Nanobody mutations at the surface of a Tr-type G domain

The binder covers a surface formed by a loop and neighbouring helices of a Tr-type G domain-containing protein from candidate-phyla bacteria. The patch mixes aliphatic side chains and exposed backbone with acidic and basic residues.

Target sequence: MPAKKIVLIIDASVGLTRDDLDMLHSLEEHQKNIIVVANKVDKIKPAKYQEQLKAIKELIGVHQIIPFSAKDKIGDVELLKEIL

Starting nanobody: EVQLVESGGGLVKPGGSLRLSCAASGFTFSDYMMAWFRQAPGKEREFVSAIITPGAPLYARSVKGRFTISRDNAKNSLYLQMNSLRAEDTAVYYCAAGEPGRYNTAPSRMLYWGQGTLVTVSS

Predicted complex (target, then binder):
């Protein structure tokens, strides 16, 4: 069976909470495959979008990130590909 | 009035070390995420390291293992120990304070900036 991936959802418009980082570190310690869903990207001003995503990537390291917004239908196809 | 004042910059040979300090005043230091950024000539300002209380320190990949961030909340001070310095570490280093309660290291999200201290790594 393929290895299961665990989804960690964060609010990309404001950054990671302490609980988000603690969860990420715990999943890494247990060697889980992690997908980070950067939710609410529609709330990031277009001029700041790349800066904000770069900052999030710097914090989460090598894990896959999927920018996501249910409101604007961003990232839903990409996320379904990873969890199905 | 909020002030962040960096010190400890200077000229150092490759492989050398420097310790930067940032003295903070005008806000409740212990509540904020504190960070170091740097800007080389002609480059964008880039994230170096961040720390919150009681959180673990965070580092950019290019400096992890060489740089150590620390803070002393009793002295309202932030530090950066820089070891194994390289020419590419040459930059103006800035102390910054970010929003309480969140780890957001985007430069536009920093609330307060220092004026910077120059670090030059050269033979």
């Amino acid at each position: 069976m393929p290895a299961k991936k665990i989804v960690l959802i964060i609010d990309a418009s404001v950054g990671l909470t302490r609980d988000d980082l603690d969860m990420l570190h715990s999943l890494e310690e247990h060697q889980k495959n992690i997908i980070v869903v950067a939710n609410k990207v529609d709330k990031i001003k277009p001029a700041k979008y790349q800066e904000q995503l770069k900052a999030i990537k710097e914090l989460i390291g090598v894990h896959q990130i999927i920018p996501f917004s249910a409101k604007d239908k961003i990232g839903d196809v990409e996320l379904l590909k990873e969890i199905l | 009035e909020v002030q962040l004042v960096e010190s400890g910059g200077g000229l150092v040979k490759p492989g050398g070390s420097l310790r930067l300090s940032c003295a903070a005043s005008g806000f409740t230091f212990s509540d904020y995420m504190m960070a170091w950024f740097r800007q080389a000539p002609g480059k964008e300002r880039e994230f170096v390291s961040a720390i919150i209380t009681p959180g673990a320190p965070l580092y950019a990949r290019s400096v992890k293992g060489r740089f150590t961030i620390s803070r002393d909340n009793a002295k309202n001070s932030l530090y950066l120990q820089m070891n194994s310095l390289r020419a590419e570490d040459t930059a103006v280093y800035y102390c910054a304070a970010g929003e309480p309660g969140r780890y957001n290291t985007a430069p536009s999200r920093m609330l307060y900036w220092g004026q910077g201290t120059l670090v030059t790594v050269s033979s």

All structures and binding outcomes here are in silico predictions, not measurements. Numbering is sequential along each chain and follows no antibody scheme. Mutations are always in the binder, and each candidate is compared with the reference, the best design so far.

1. T105F replaces a CDR3 threonine that only grazes target Ala55, Glu58 and Leu59. Its effect on binding is evaluated, and the predicted call is strongly unfavorable. No reliable bound pose emerges, perhaps because a phenyl ring cannot fit so close to the target helix. The starting design remains the reference.

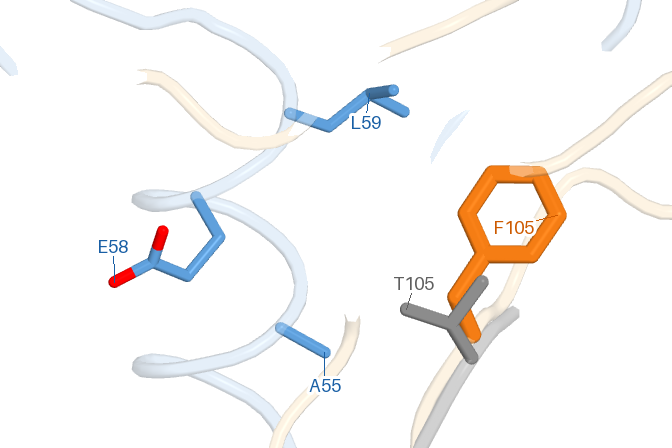
T105F beside target Ala55, Glu58 and Leu59, with the old side chain gray, the new one orange and target residues blue. In every panel, a dashed line is a polar contact in that particular model; some don't hold up in repeat predictions, and the text doesn't count them.

2. P54D+A56L changes CDR2, where Pro54 brushes target Arg18 and Ala56 has no consistent partner. With this pair, predicted binding comes out stronger than for the reference. Asp54 still only brushes Arg18, and Leu56 finds no lasting contact. In CDR3, Thr105 gains hydrogen bonds to target Glu58 and the Ala55 backbone, while Ala106 leaves target Gln52. The benefit may be indirect, and neither mutation can be credited alone. Both are carried forward.

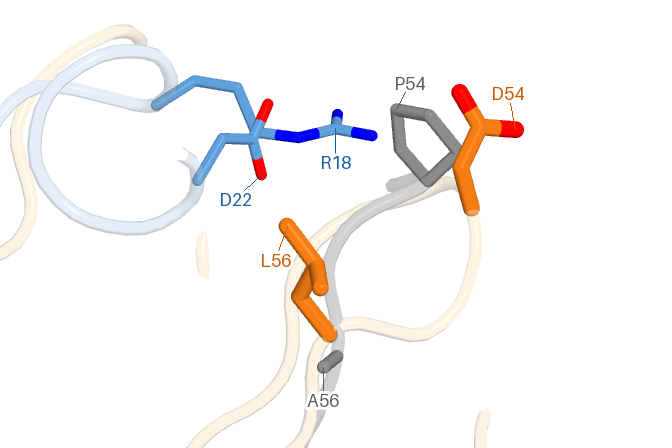
P54D+A56L with target Arg18 and Asp22.

3. T105V removes the hydroxyl of a threonine that now hydrogen-bonds to target Glu58 and the Ala55 backbone and rests against Leu59. In summary, it is a predicted improvement. Valine, similar in size and shape, lies against all three residues. Nonpolar contact on this part of the helix apparently outweighs the hydrogen bonds given up. Val105 joins the reference.

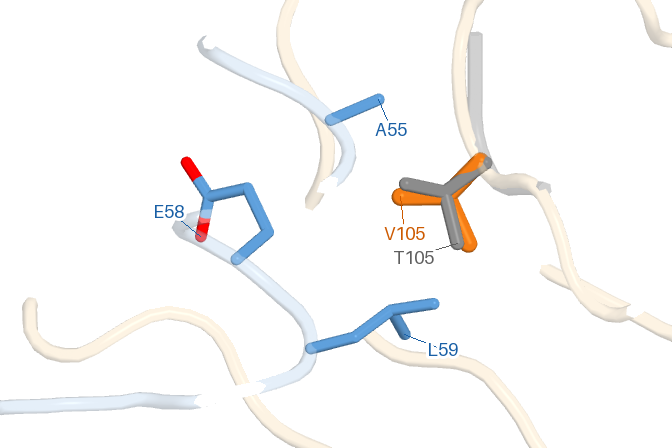
T105V with target Ala55, Glu58 and Leu59.

4. R102N+S108F alters two CDR3 residues. Arg102 lies along target Val14 and Thr17 and hydrogen-bonds to the Gly15 backbone; Ser108 touches target Lys48 and bonds to Glu51 through both hydroxyl and backbone. If the pair is introduced, the expected verdict is severe impairment. Asn102 hardly reaches Val14, Phe108 adds contact with target Gln52 but lacks the hydroxyl bond, and binder Tyr103 loses its backbone bond to target Leu16. These losses probably outweigh new contacts from binder Phe47, Leu56 and Leu58.

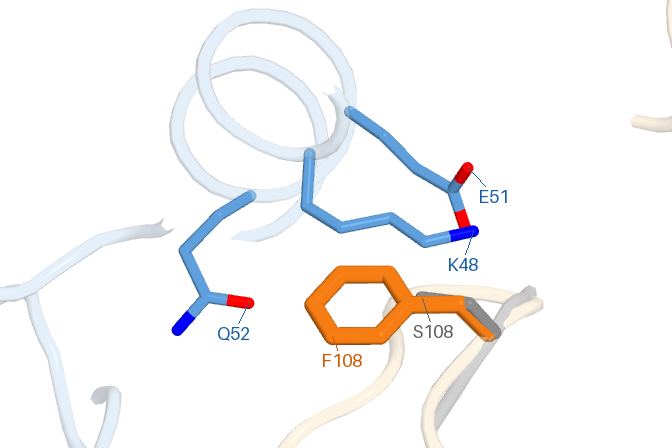
S108F with target Lys48, Glu51 and Gln52.

5. N104P+S108R replaces Asn104, which hydrogen-bonds to target Gln52 and the Val14 backbone, and Ser108, the partner of target Lys48 and Glu51. The computed call on binding is strongly unfavorable, and the binder finds no dependable placement. Proline cannot donate hydrogen bonds and constrains the loop, while arginine would bring positive charge near Lys48. Either could be responsible.

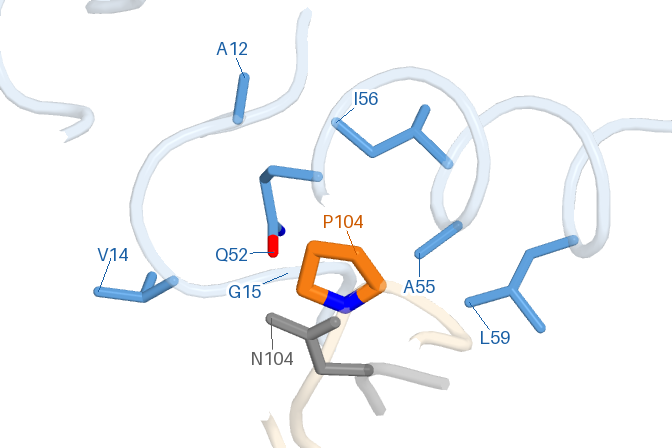
N104P laid onto the earlier design's pose, with target residues including Val14, Gly15 and Gln52.

6. Y103I replaces a CDR3 tyrosine that pairs backbone to backbone with target Leu16 and leans on Thr17, Arg18 and Leu21. With isoleucine, modelled binding comes out stronger than for the reference. The backbone bond survives, and the side chain meets Leu16, Arg18 and Leu21. Binder Leu56 now reaches target Arg18, and binder Leu58 reaches target Leu21. A compact aliphatic group seems to suit these leucines and may let CDR2 settle closer. Ile103 is kept.

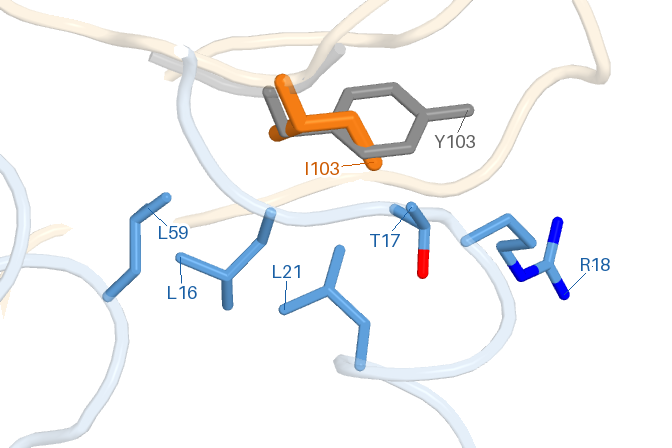
Y103I with target Leu16, Thr17, Arg18, Leu21 and Leu59.

7. L56Y puts an aromatic ring in CDR2 where leucine rests on target Arg18. The prediction amounts to a neutral change. Tyr56 keeps that contact and also touches and hydrogen-bonds to target His25, but binder Ile103 loses Arg18. Gain and loss may cancel, and the reference retains Leu56.

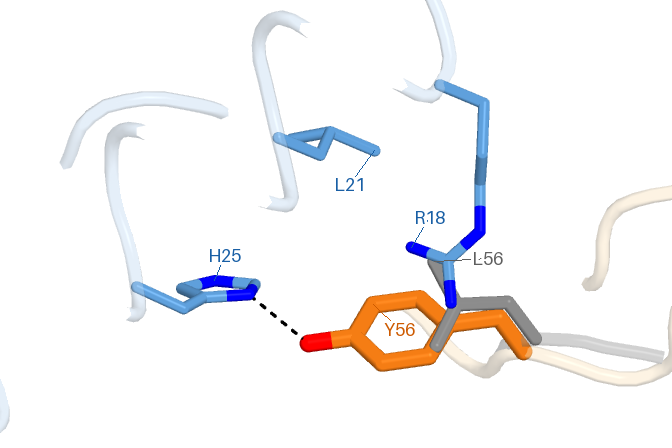
L56Y with target Arg18, Leu21 and His25.

8. L58F enlarges the CDR2 leucine that spans target Leu21 and Leu59. If it is introduced, the predicted verdict is essentially no change. Phenylalanine touches the same pair. Binder Ile103 gains target Leu59, while it and binder Leu56 both lose target Arg18. The site appears to accept either hydrophobic shape, and Leu58 stays.

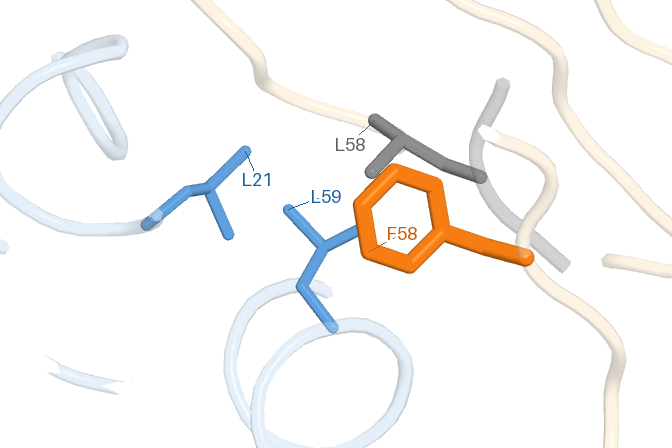
L58F with target Leu21 and Leu59.

9. I103V+S108K shortens the isoleucine lying against target Leu16, Arg18 and Leu21, and replaces the serine at target Lys48 and Glu51. On evaluation, the predicted call is strongly unfavorable. No convincing complex forms, so contacts cannot explain the result. Valine may underfill the hydrophobic site, or lysine may be a poor substitute for the hydroxyl beside Lys48.

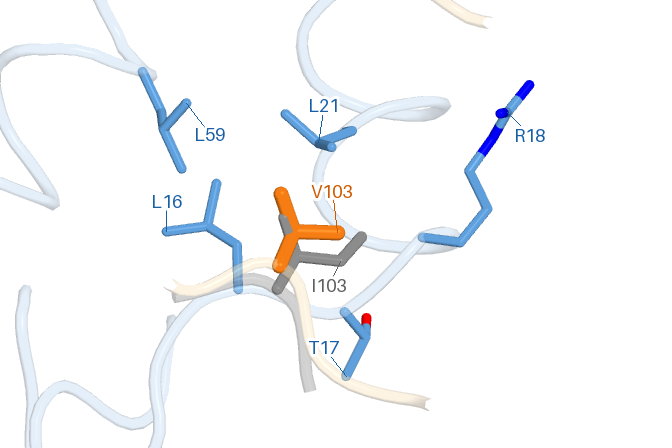
I103V with target Leu16, Thr17, Arg18, Leu21 and Leu59.

10. V105Q+S108T changes the valine seated on target Ala55 and Leu59 and the serine bonded to target Glu51. With both, predicted binding comes out far weaker than for the reference, and the pose is uncertain. Glutamine puts a longer, polar group on a nonpolar spot, while threonine keeps a hydroxyl but adds a branch that could crowd it. Their effects cannot be separated.

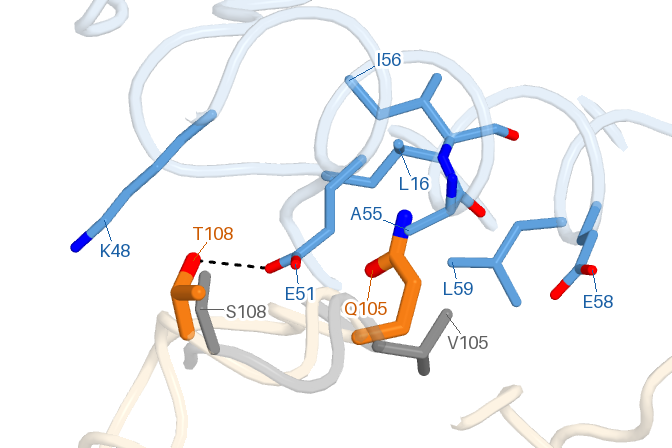
V105Q+S108T with target residues including Lys48, Glu51, Ala55 and Leu59.

11. V105W places the largest aromatic side chain where valine meets target Ala55 and Leu59. In summary, it is a large predicted setback, with no credible binding arrangement. Taken with the earlier phenylalanine, this suggests that the position has room for only a small residue, however hydrophobic the alternative.

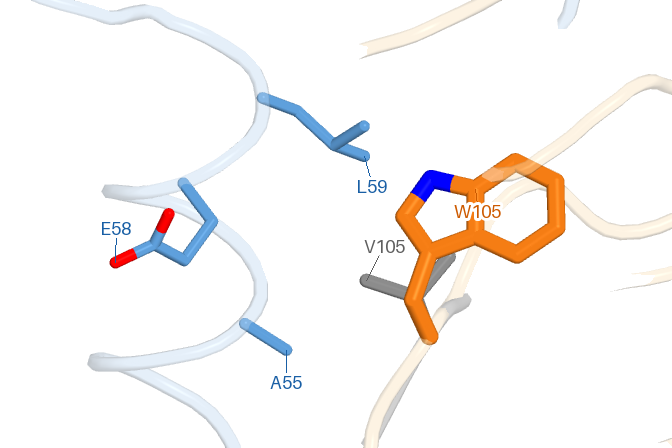
V105W with target Ala55, Glu58 and Leu59.

12. R102F removes the charge of the arginine that covers target Val14 and Thr17 and bonds to the Gly15 backbone. If it is introduced, the expected verdict is little or no change. Phe102 covers the same two residues without the hydrogen bond, and binder Ile103 loses target Arg18. Coverage may matter more here than charge. The reference keeps Arg102.

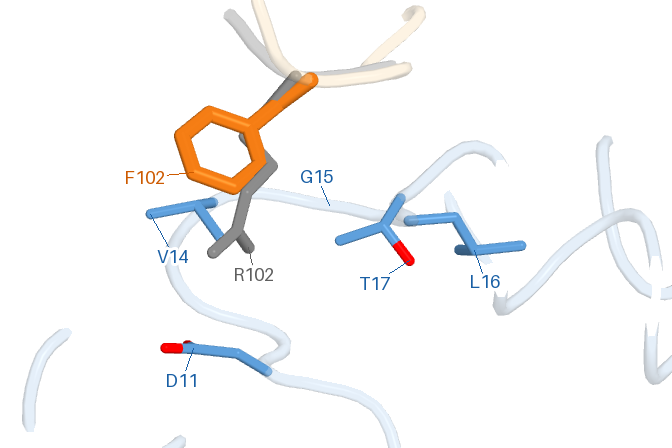
R102F with target Asp11, Val14, Gly15, Leu16 and Thr17.

13. L56D+A106R introduces charges where Leu56 touches target Arg18 and Ala106 touches target Glu51. The computed call for binding is strongly unfavorable. Although each charge looks complementary to its target neighbour, no trustworthy pose results. Arginine may be too bulky for the alanine's place, or aspartate may forfeit useful nonpolar contact.

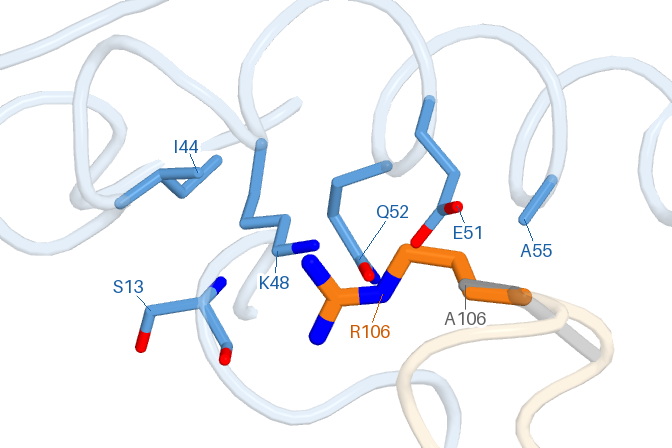
A106R laid onto the earlier design's pose, with target residues including Lys48, Glu51, Gln52 and Ala55.

14. A106G deletes the CDR3 methyl group that sits against target Glu51. With glycine, predicted binding comes out far weaker than for the reference. Gly106 only skims target Glu51 and Ala55. The lost contact is modest for so large an effect, so added loop flexibility may contribute.

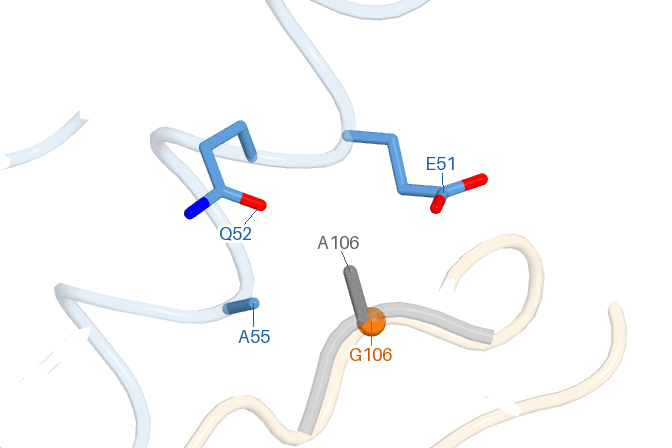
A106G with target Glu51, Gln52 and Ala55.

15. S108D puts an acid in place of the serine that touches target Lys48 and hydrogen-bonds to Glu51. The prediction, in short, is a setback. Asp108 forms a salt bridge with Lys48 and keeps the backbone bond to Glu51, but trades the hydroxyl bond for a negative charge close to that glutamate. Binder Ala106 shifts from target Glu51 to Gln52. Repulsion and the missing bond probably cost more than the salt bridge returns.

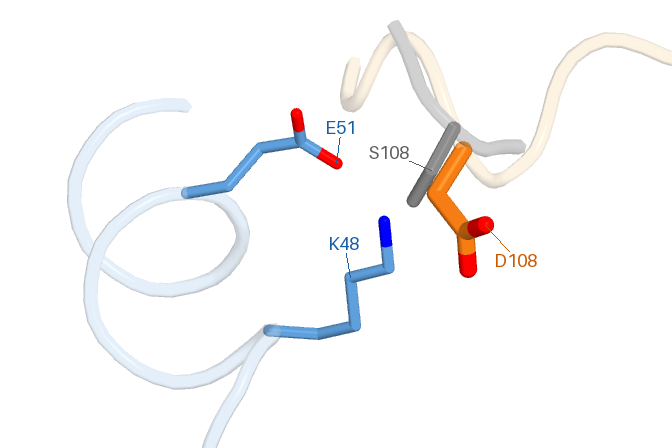
S108D with target Lys48 and Glu51.

16. R102S truncates the arginine that reaches target Val14, Gly15 and Thr17. If it is introduced, the modelled verdict is impairment. Ser102 holds no persistent contact. Binder Ile103 picks up target Thr17 and Leu59 but loses Arg18 and its backbone bond to Leu16, and binder Leu58 leaves target Leu21. That backbone bond also disappears in the candidate carrying Asn102 yet survives with Phe102, suggesting that a large side chain here steadies the loop.

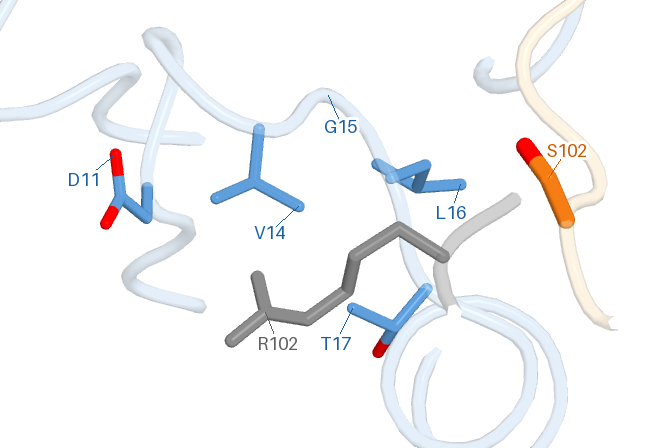
R102S with target Asp11, Val14, Gly15, Leu16 and Thr17.

17. N104V removes an amide that nestles against target Val14 and Gly15 and hydrogen-bonds to Gln52 and the Val14 backbone. The predicted call on binding is strongly unfavorable. Valine makes only glancing contact with those residues, and binder Arg109 loses its hydrogen bond to the target Ser13 backbone. The amide probably bridges the target's loop and helix in a way that a nonpolar group cannot.

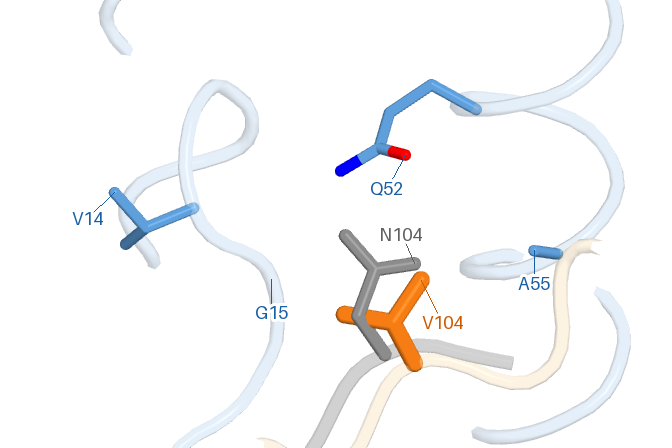
N104V with target Val14, Gly15, Gln52 and Ala55.

18. D54W replaces the CDR2 aspartate, which in the current reference forms a salt bridge with target Arg18. With tryptophan, computed binding comes out weaker. The ring rests on Arg18 without pairing with its charge. Binder Leu56 moves from Arg18 to target Leu21 and His25, binder Ile103 exchanges Arg18 for target Leu59, and binder Leu58 loses Leu21. The rearranged contacts apparently do not repay the lost salt bridge.

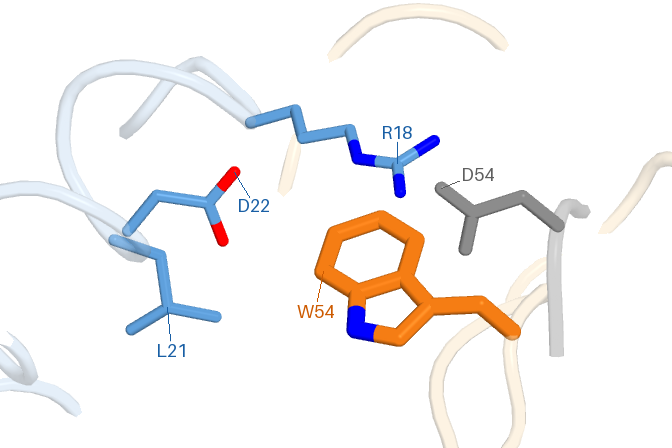
D54W with target Arg18, Leu21 and Asp22.

The best design overall is candidate 6, carrying P54D+A56L+Y103I+T105V. Its predicted binding is far better than that of the starting nanobody, and its interface is modelled with moderate confidence.

Final sequence: EVQLVESGGGLVKPGGSLRLSCAASGFTFSDYMMAWFRQAPGKEREFVSAIITDGLPLYARSVKGRFTISRDNAKNSLYLQMNSLRAEDTAVYYCAAGEPGRINVAPSRMLYWGQGTLVTVSS

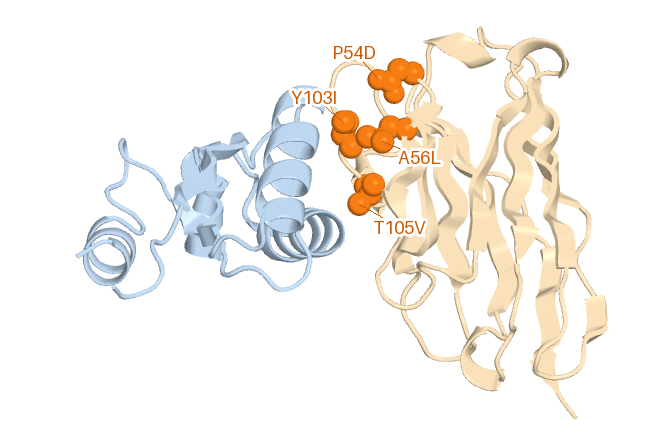
The whole final complex, with the target pale blue, the binder pale orange and side chains that differ from the start as orange spheres.

The predictions favor an interface carried by binder residues 102 to 109 of CDR3. Along the target loop, they prefer a large side chain at 102, either arginine or phenylalanine, to cover target Val14 and Thr17. Isoleucine suits 103, where it meets target Leu16 and Leu21 while its backbone bonds to Leu16, and asparagine suits 104, where it links the target's Val14 backbone to Gln52. Against the helix, small residues fare best: valine at 105 on target Ala55 and Leu59, alanine at 106 on target Glu51, and serine at 108 offering its hydroxyl to that same glutamate. Binder Pro107 and Arg109 also make contact, but no candidate varies them.

In CDR2, the predictions favor aspartate at 54 opposite target Arg18, and accept leucine or tyrosine at 56 and leucine or phenylalanine at 58. They argue against aromatic bulk at 105, glycine at 106, a short side chain at 102, loss of the amide at 104, an acid at 108 and tryptophan at 54. The other replacements at 108 fare badly too, though they appear only alongside a second mutation, so serine is the best-supported choice there.